Designing a minibinder against a Bacteroidota polyketide cyclase

The binder covers a largely hydrophobic surface on its target, a polyketide cyclase from unclassified Bacteroidota. A target helix presents methionine, phenylalanine, isoleucine and valine side chains beside a lysine, while neighboring loops and strands add prolines, a tyrosine and a few acidic groups.

The target sequence, possibly one domain of the protein: MIIESKIGKILRPAEEIYNILSDFRKIGPLLPKEYVKDVTITQDTCSFTAEGAGNMEIKIVNRNPFALIKYTSGSSVPVPFFFWVQLKEAVPGDTRLKLTLKAEIPKMMEFIVKSKIEKALNELVDKISAMQ

The starting minibinder, 70 residues long: QRLEPGLSFEEFARELVRRALEERAKTDPALSAEVRAKHGSLDGAAREYPRYFLALVGPQVREEYEAYLS

Backbone model:
């Protein structure tokens, strides 16, 4: 299952957005604090316990500076996934953002989660756009 | 149909999955039959599937649960 966000328009240089999103230590405001506990963060990794889902880990596995960050799940998560942040500076200081999630789930679960994931990705675009 | 009061977060998530499966079964009997063959019942699937559900959309489900409490 692959789901993409809307295209975000952010009046910031792509480098500024990339430098925040490529370092888990800087994304604290984006963490859904009521959902996660026992959080352990490094620059490249974020591990936590997700309510009702168990142990989760997110790792940065590929970087193309100012343009792309690729994340993946850890080895013992309920749902293996990949997640991409794509950035393109249309003109200086005006950046386009797209988020993509790829997750392996039972086909019957796809119809339950698809619209919720689309909404969640679009909301994350809005949160990233509103970062200070 | 309104949810009963007093559900825990995990019970709420199970009920969301159960209701979604029931609603789908009205328009897709083949999926309903597969669920019954694989899990024995819609209730059986509703006990197993919330782990996938919460792993992917847990923050949104938490938000919906807070609204249910209010």
């Amino acid at each position: 299952m692959i789901i993409e966000s809307k295209i975000g328009k952010i009046l910031r240089p792509a480098e500024e957005i990339y430098n925040i999103l490529s370092d888990f230590r800087k994304i604290g405001p984006l963490l859904p604090k009521e959902y996660v506990k026992d959080v352990t963060i490094t620059q490249d990794t974020c591990s936590f316990t997700a309510e009702g889902a168990g142990n989760m880990e997110i790792k940065i596995v590929n970087r193309n500076p100012f343009a792309l960050i690729k994340y993946t799940s850890g080895s013992s998560v309920p749902v293996p996934f990949f997640f991409w942040v794509q950035l393109k500076e249309a003109v200086p200081g005006d950046t386009r953002l797209k988020l993509t999630l790829k997750a392996e789930i039972p086909k019957m679960m796809e119809f339950i989660v698809k619209s919720k994931i689309e909404k969640a990705l679009n909301e994350l675009v809005d949160k990233i756009s509103a970062m200070q | 149909q309104r949810l009963e009061p007093g559900l825990s977060f995990e019970e709420f998530a199970r009920e969301l999955v159960r209701r979604a499966l029931e609603e789908r079964a009205k328009t897709d009997p083949a999926l309903s039959a597969e669920v019954r063959a694989k899990h024995g019942s819609l209730d059986g699937a509703a006990r197993e599937y919330p782990r996938y559900f919460l792993a992917l959309v847990g923050p949104q489900v938490r938000e919906e649960y807070e609204a249910y409490l209010s």

All structures and outcomes here are computed predictions, untested by experiment. Each round mutates the best design so far, and residues belong to the binder unless identified as the target's.

1. Would a variant with arginine 24 to valine and phenylalanine 53 to tyrosine outcompete the starting design? Result: Plausibly not; they are predicted to be evenly matched. In helix 1, position 24 trades the target's Phe111 for its Met108. In helix 3, Tyr53 keeps the old ring's contacts with target Met109, Val113 and Lys116 but loses target Ile112, as does Leu21. Contacts shift without evident benefit, and neither mutation is kept.

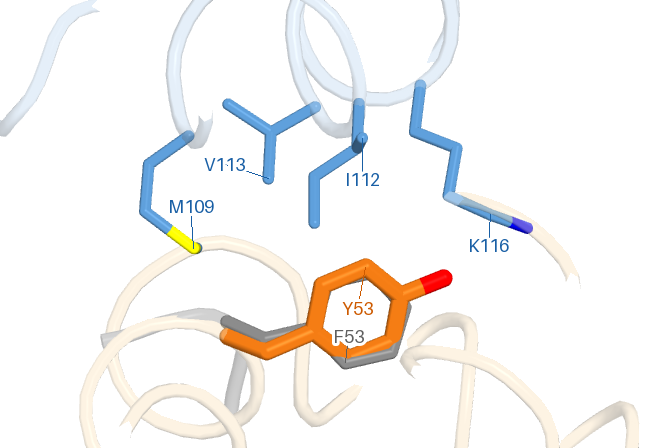
Phenylalanine 53 to tyrosine, with the old side chain gray, the new one orange, and target Met109, Ile112, Val113 and Lys116 blue. Dashes in these pictures mark polar contacts in a single prediction; a bond that most other predictions lack is treated as absent in the text.

2. Is tyrosine 52 to valine, together with phenylalanine 53 to tyrosine, affinity-enhancing, affinity-reducing or neutral? Result: Affinity-enhancing, by prediction. In helix 3, the smaller Val52 stays against target Val79 but gives up target Pro106, while Tyr53 meets the same residues as the phenylalanine did. These contacts do not explain the gain, and neither mutation can be credited alone. Both are carried forward.

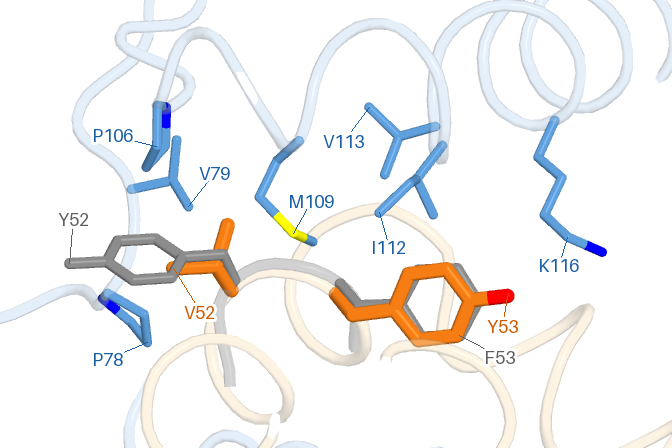
Tyrosine 52 to valine and phenylalanine 53 to tyrosine, with target residues including Val79, Pro106, Met109 and Lys116.

3. Should histidine 39 to phenylalanine be avoided? Result: Not necessarily; it is predicted to be neutral. Either ring at this helix 2 position rests against target Met108, which suggests that the contact does not depend on histidine's polar nitrogens. His39 stays.

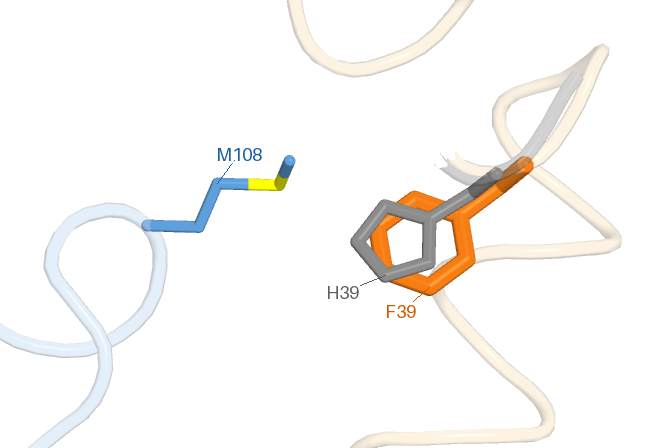
Histidine 39 to phenylalanine beside target Met108.

4. Does valine 17 to proline send binding up, send it down or leave it flat? Result: Down, in the prediction. Val17 only grazes target Met109 and Ile112. Proline sits more firmly against the latter, but Leu56 loses target Ile117. Proline lacks the backbone NH needed for helical hydrogen bonding, so it may distort helix 1. Val17 stays.

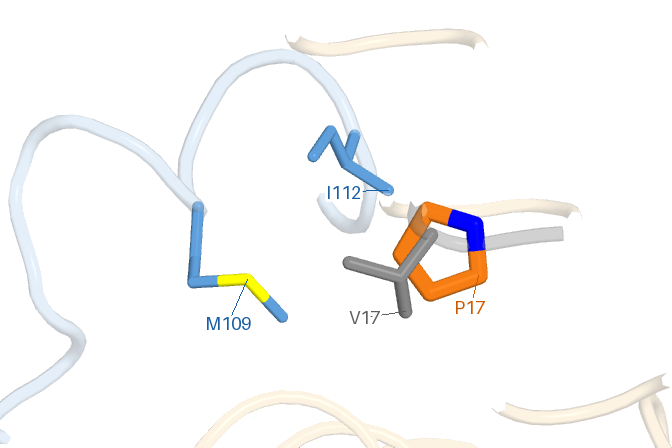
Valine 17 to proline beside target Met109 and Ile112.

5. Would glutamate 34 to phenylalanine with glutamine 60 to serine outcompete the best design so far? Result: No, it is expected to lose. Phe34 in helix 2 still meets target Met108, though Leu31 no longer does. In helix 3, Gln60 lies along target Lys116 and hydrogen-bonds to its backbone, whereas the shorter serine hardly reaches it. The lost bond is a plausible cause, but the mutations are not separated. Both are dropped.

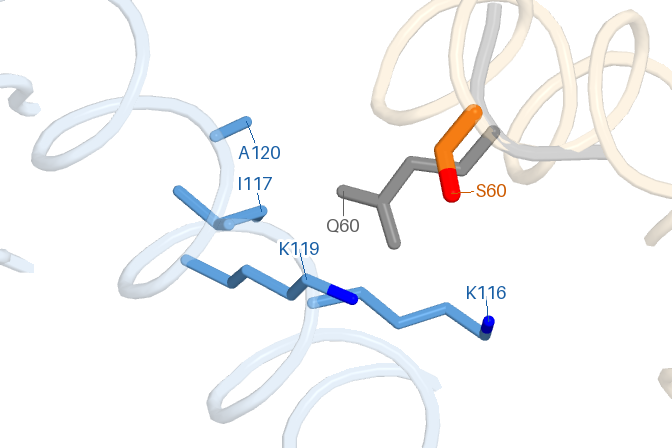
Glutamine 60 to serine near target Lys116, Ile117, Lys119 and Ala120.

6. Does leucine 31 to isoleucine with arginine 51 to lysine enhance affinity, reduce it or count as neutral? Result: Neutral, as modelled. In helix 2, Ile31 keeps target Met108 and adds target Phe111. In helix 3, Lys51 settles against target Ala53 and Pro78, which arginine only skims. These conservative changes show that added contacts need not improve a prediction. Neither is kept.

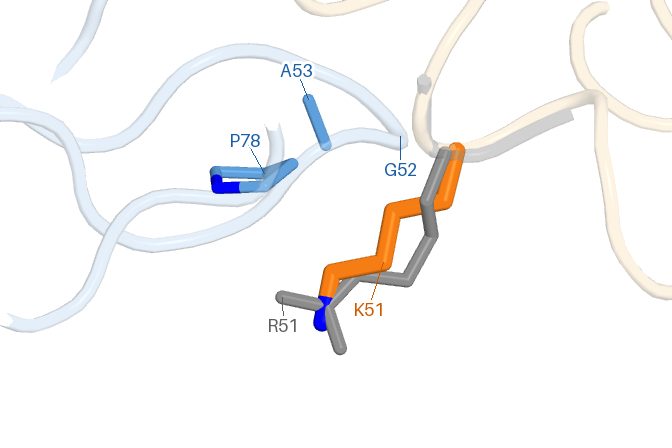
Arginine 51 to lysine near target Gly52, Ala53 and Pro78.

7. Should tyrosine 53 to leucine be avoided? Result: Not necessarily; computed binding is about the same. Leucine only brushes target Met109, Ile112, Val113 and Lys116, which the tyrosine covers. Meanwhile Val17 gains target Met109 and Val57 gains target Ile117, so nearby hydrophobic residues may make up for the missing ring. Tyr53 stays.

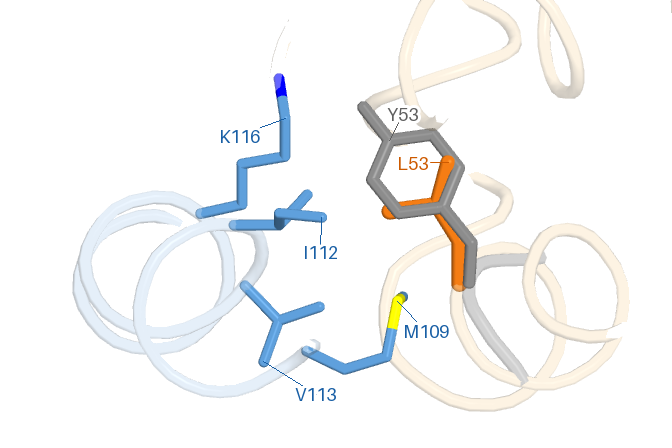
Tyrosine 53 to leucine with target Met109, Ile112, Val113 and Lys116.

8. Up, down or flat: how does valine 17 to phenylalanine affect binding? Result: Predicted binding goes down. The ring makes full contact with target Met109 and Ile112, where valine makes little, but Tyr53 loses target Ile112 and Lys116. A bulky ring here may crowd another part of the interface out of place. The mutation is dropped.

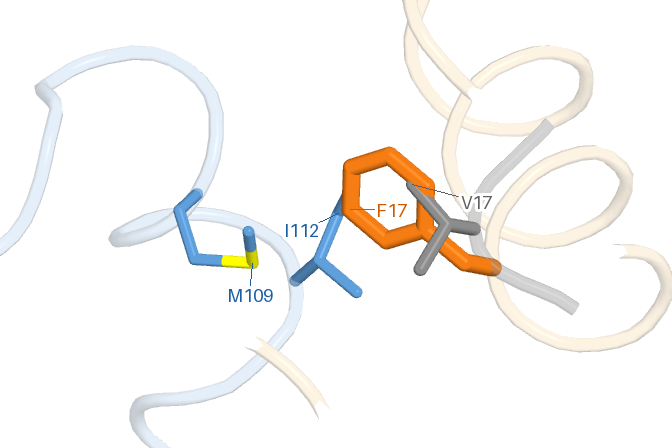
Valine 17 to phenylalanine beside target Met109 and Ile112.

9. Would arginine 24 to tryptophan with leucine 54 to glutamine outcompete the best design so far? Result: No, it is predicted to lose by a wide margin. Beforehand, Arg24 leans on target Phe111, while Leu54 in helix 3 covers target Gly52 and hydrogen-bonds through its backbone to target Tyr35. The variant cannot be placed reliably on the target, so its contacts are unknown, and either mutation could be responsible. Both are dropped.

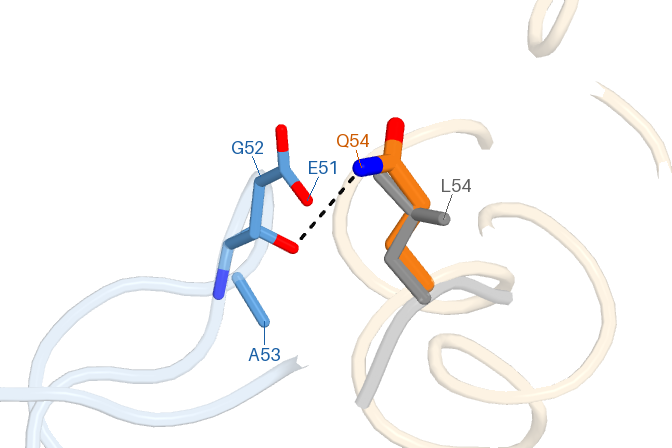
Leucine 54 to glutamine with target Glu51, Gly52 and Ala53.

10. Is tyrosine 53 to leucine with leucine 56 to alanine affinity-enhancing, affinity-reducing or neutral? Result: Neutral, by prediction. Leu56 in helix 3 nestles among target Val79, Ile105, Val113 and Ile117. Alanine scarcely reaches this patch, and Leu53 also makes only light contact. New contacts from Val17, Ala20 and Val57 to the target helix may offset the lost hydrophobic bulk. Neither mutation is kept.

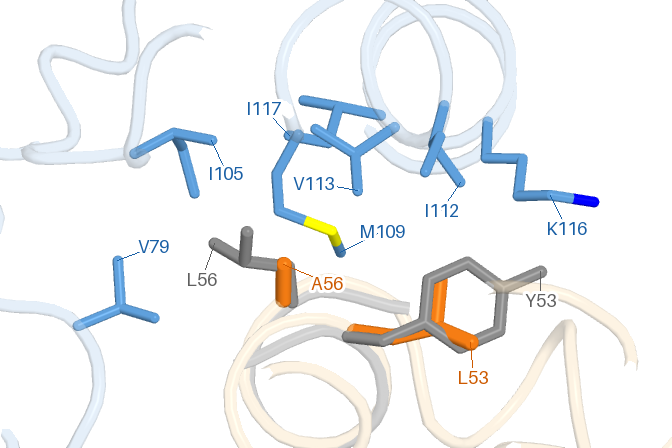
Tyrosine 53 to leucine and leucine 56 to alanine, with target residues including Val79, Ile105, Val113 and Ile117.

11. Should leucine 54 to tyrosine be avoided? Result: Yes, predicted binding drops sharply. No trustworthy bound arrangement emerges, and here the change at position 54 is enough by itself. Leucine lies against target Gly52, which has no side chain, so a long, rigid ring may not fit that close to the target's backbone. A poor fit could also disturb the hydrogen bond to target Tyr35. Leu54 stays.

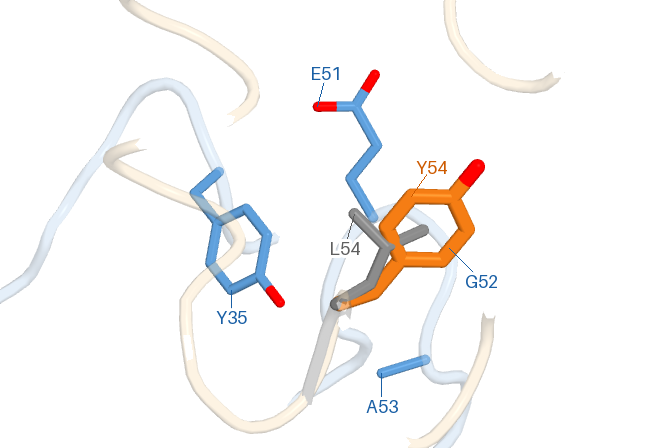
Leucine 54 to tyrosine with target Tyr35, Glu51, Gly52 and Ala53.

12. Is binding up, down or flat after valine 17 to alanine and tyrosine 49 to histidine? Result: Far down, in the prediction. Val17 has only a light hold on the target, whereas Tyr49 in helix 3 lies against target Pro106, Met108 and Met109. Both side chains shrink, and the modelled complex is too uncertain to read. This round alone cannot assign the loss, and both mutations are dropped.

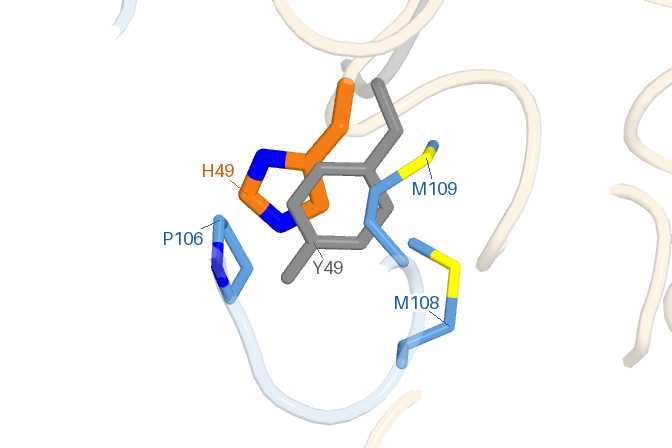
Tyrosine 49 to histidine with target Pro106, Met108 and Met109.

13. Would glutamate 34 to lysine with valine 57 to alanine outcompete the best design so far? Result: No, it is expected to lose. The binder's Glu34 touches target Met108, but lysine finds no stable partner on the target. In helix 3, Ala57 still meets target Lys116, though with less nonpolar surface to offer than valine. Either change could matter, and neither is kept.

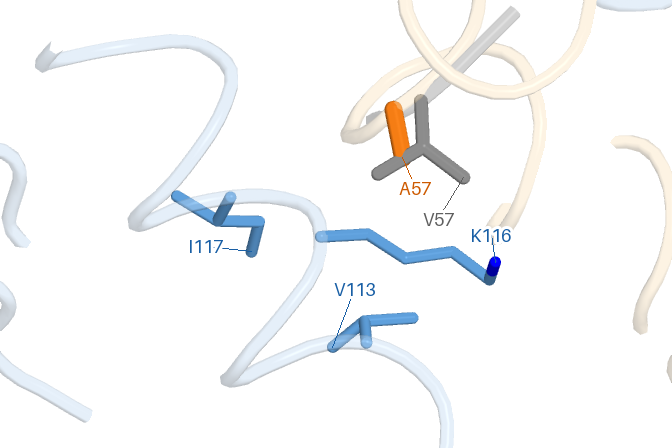
Valine 57 to alanine near target Val113, Lys116 and Ile117.

14. Is tyrosine 49 to histidine alone affinity-enhancing, affinity-reducing or neutral? Result: Strongly affinity-reducing, as computed. Again the binder has no dependable placement, so this mutation suffices for a loss like that in round 12. The target's Pro106, Met108 and Met109 form a nonpolar patch that probably suits tyrosine's broad ring better than the smaller, more polar histidine. Tyr49 stays.

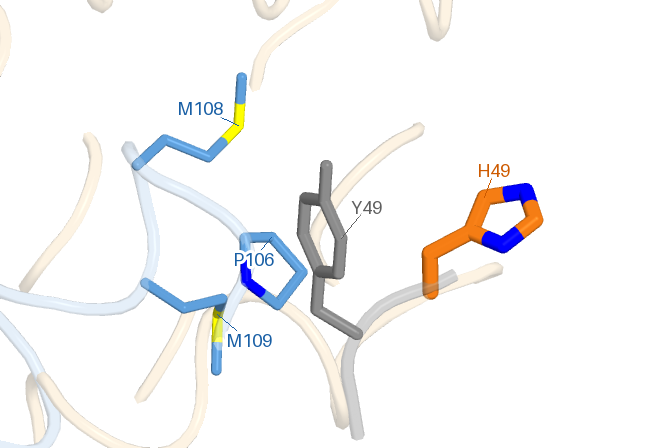
Tyrosine 49 to histidine, laid onto the earlier design's pose, with target Pro106, Met108 and Met109.

15. Should valine 17 to isoleucine with leucine 31 to phenylalanine be avoided? Result: No, the pair boosts predicted binding. Ile17 turns a glancing contact with target Met109 into a firm one, and Phe31 reaches target Phe111 while keeping target Met108. Isoleucine may add reach without the crowding suspected in round 8, and a ring generally suits methionine and aromatic neighbors. Their separate shares are unknown, and both are carried forward.

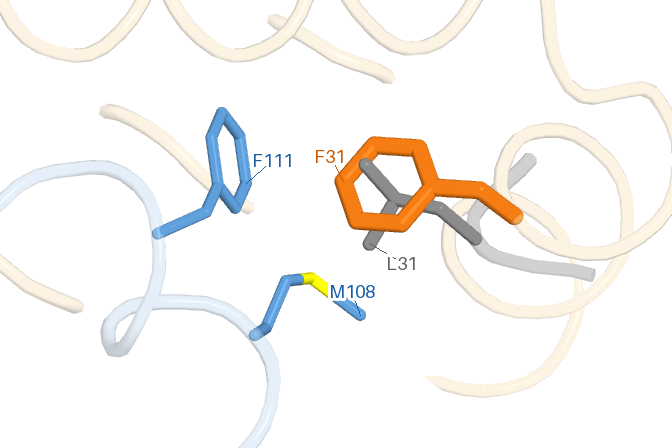
Leucine 31 to phenylalanine beside target Met108 and Phe111.

16. Up, down or flat: what do phenylalanine 31 to tyrosine and arginine 51 to tyrosine do to binding? Result: Predicted binding goes steeply down. Tyr31 keeps the ring's contacts and adds a hydrogen bond to the backbone of target Met108. However, Tyr51 loses the hydrogen bond that Arg51 now makes to the backbone of target Ala53, and only skims target Pro78. Ile17 also loses target Met109, and Tyr49 loses target Met108. These losses may outweigh the new bond, though neither mutation can be singled out. Both are dropped.

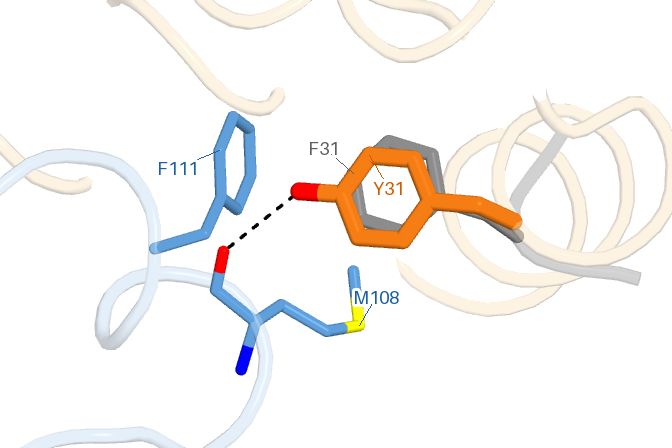
Phenylalanine 31 to tyrosine beside target Met108 and Phe111.

17. Would glutamate 10 to valine outcompete the best design so far? Result: Plausibly not; the predictions are about level. Both side chains at this helix 1 position only graze target Gly52, which may be why removing the charge matters little. Glu10 stays.

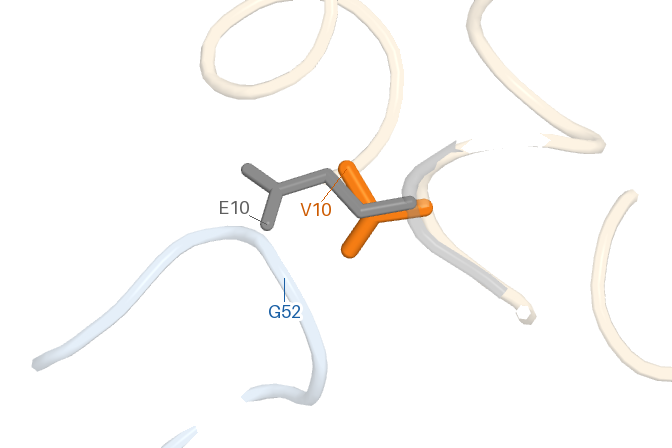
Glutamate 10 to valine near target Gly52.

18. Is isoleucine 17 to methionine with phenylalanine 31 to valine affinity-enhancing, affinity-reducing or neutral? Result: Affinity-reducing, by a large predicted margin. The flexible Met17 has only slight contact with target Met109, and the short Val31 keeps target Phe111 but loses target Met108. Leu21 also parts from target Phe111. Together the mutations appear to loosen the fit around the target helix, and both are dropped.

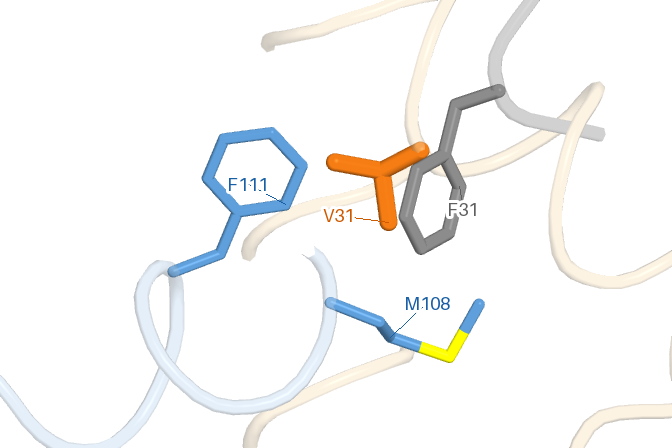
Phenylalanine 31 to valine beside target Met108 and Phe111.

19. Should leucine 21 to phenylalanine be avoided? Result: No, it improves predicted binding. In helix 1, Leu21 already meets target Met108, Phe111 and Ile112, and the ring keeps these while adding target Met109. Ala20 gains target Phe111, although Val35 loses target Met108. The broader side chain probably covers this hydrophobic face more completely, and the mutation is kept.

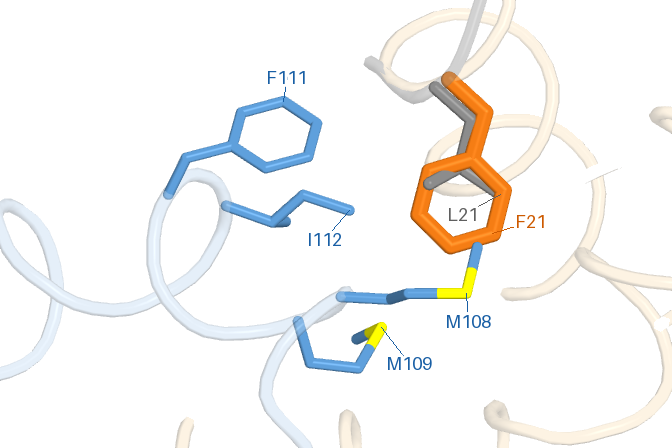
Leucine 21 to phenylalanine with target Met108, Met109, Phe111 and Ile112.

The best design overall comes from round 19: QRLEPGLSFEEFARELIRRAFEERAKTDPAFSAEVRAKHGSLDGAAREYPRVYLALVGPQVREEYEAYLS

It differs from the start by Ile17, Phe21, Phe31, Val52 and Tyr53. Its interface is modelled with confidence, and it is predicted to bind far better than the starting design.

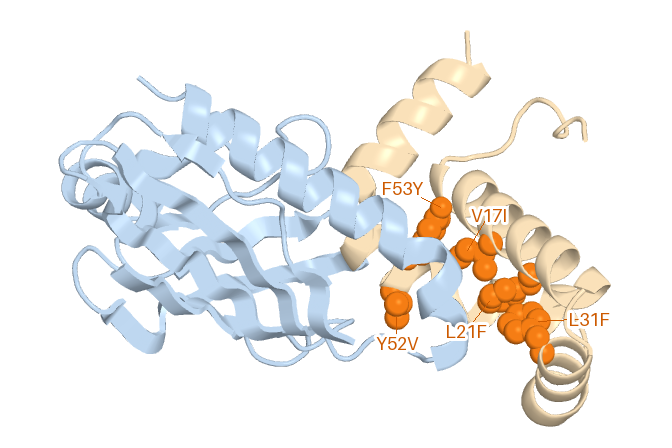
The whole final complex, with the target pale blue, the binder pale orange and the side chains that differ from the start as orange spheres.

What does this target want from a binder? The predictions favor well-fitted hydrophobic cover over the target's Met108, Met109, Phe111 and Ile112. The clearest evidence, from single mutations, supports phenylalanine over leucine at binder position 21 and tyrosine over histidine at 49. Isoleucine at 17 with phenylalanine at 31 is favored as a pair, as is valine at 52 with tyrosine at 53.

Beside that patch, the predictions favor leucine at 54, against target Gly52. The final model also has hydrogen bonds from Arg51 and Gln60 to the target's backbone, though neither residue is changed in isolation. Its salt bridges, from Arg62 to target Glu51 and from Glu64 to target Lys116, go untested. Positions 10, 39, 53 and 56 tolerate the replacements tried.

The predictions argue against proline or phenylalanine at 17, and strongly against histidine at 49 or tyrosine at 54. They also disfavor the pairs Phe34 with Ser60 and Lys34 with Ala57 and, more heavily, Trp24 with Gln54, Tyr31 with Tyr51, and Met17 with Val31. A new contact seems most likely to help when the surrounding interface stays largely intact.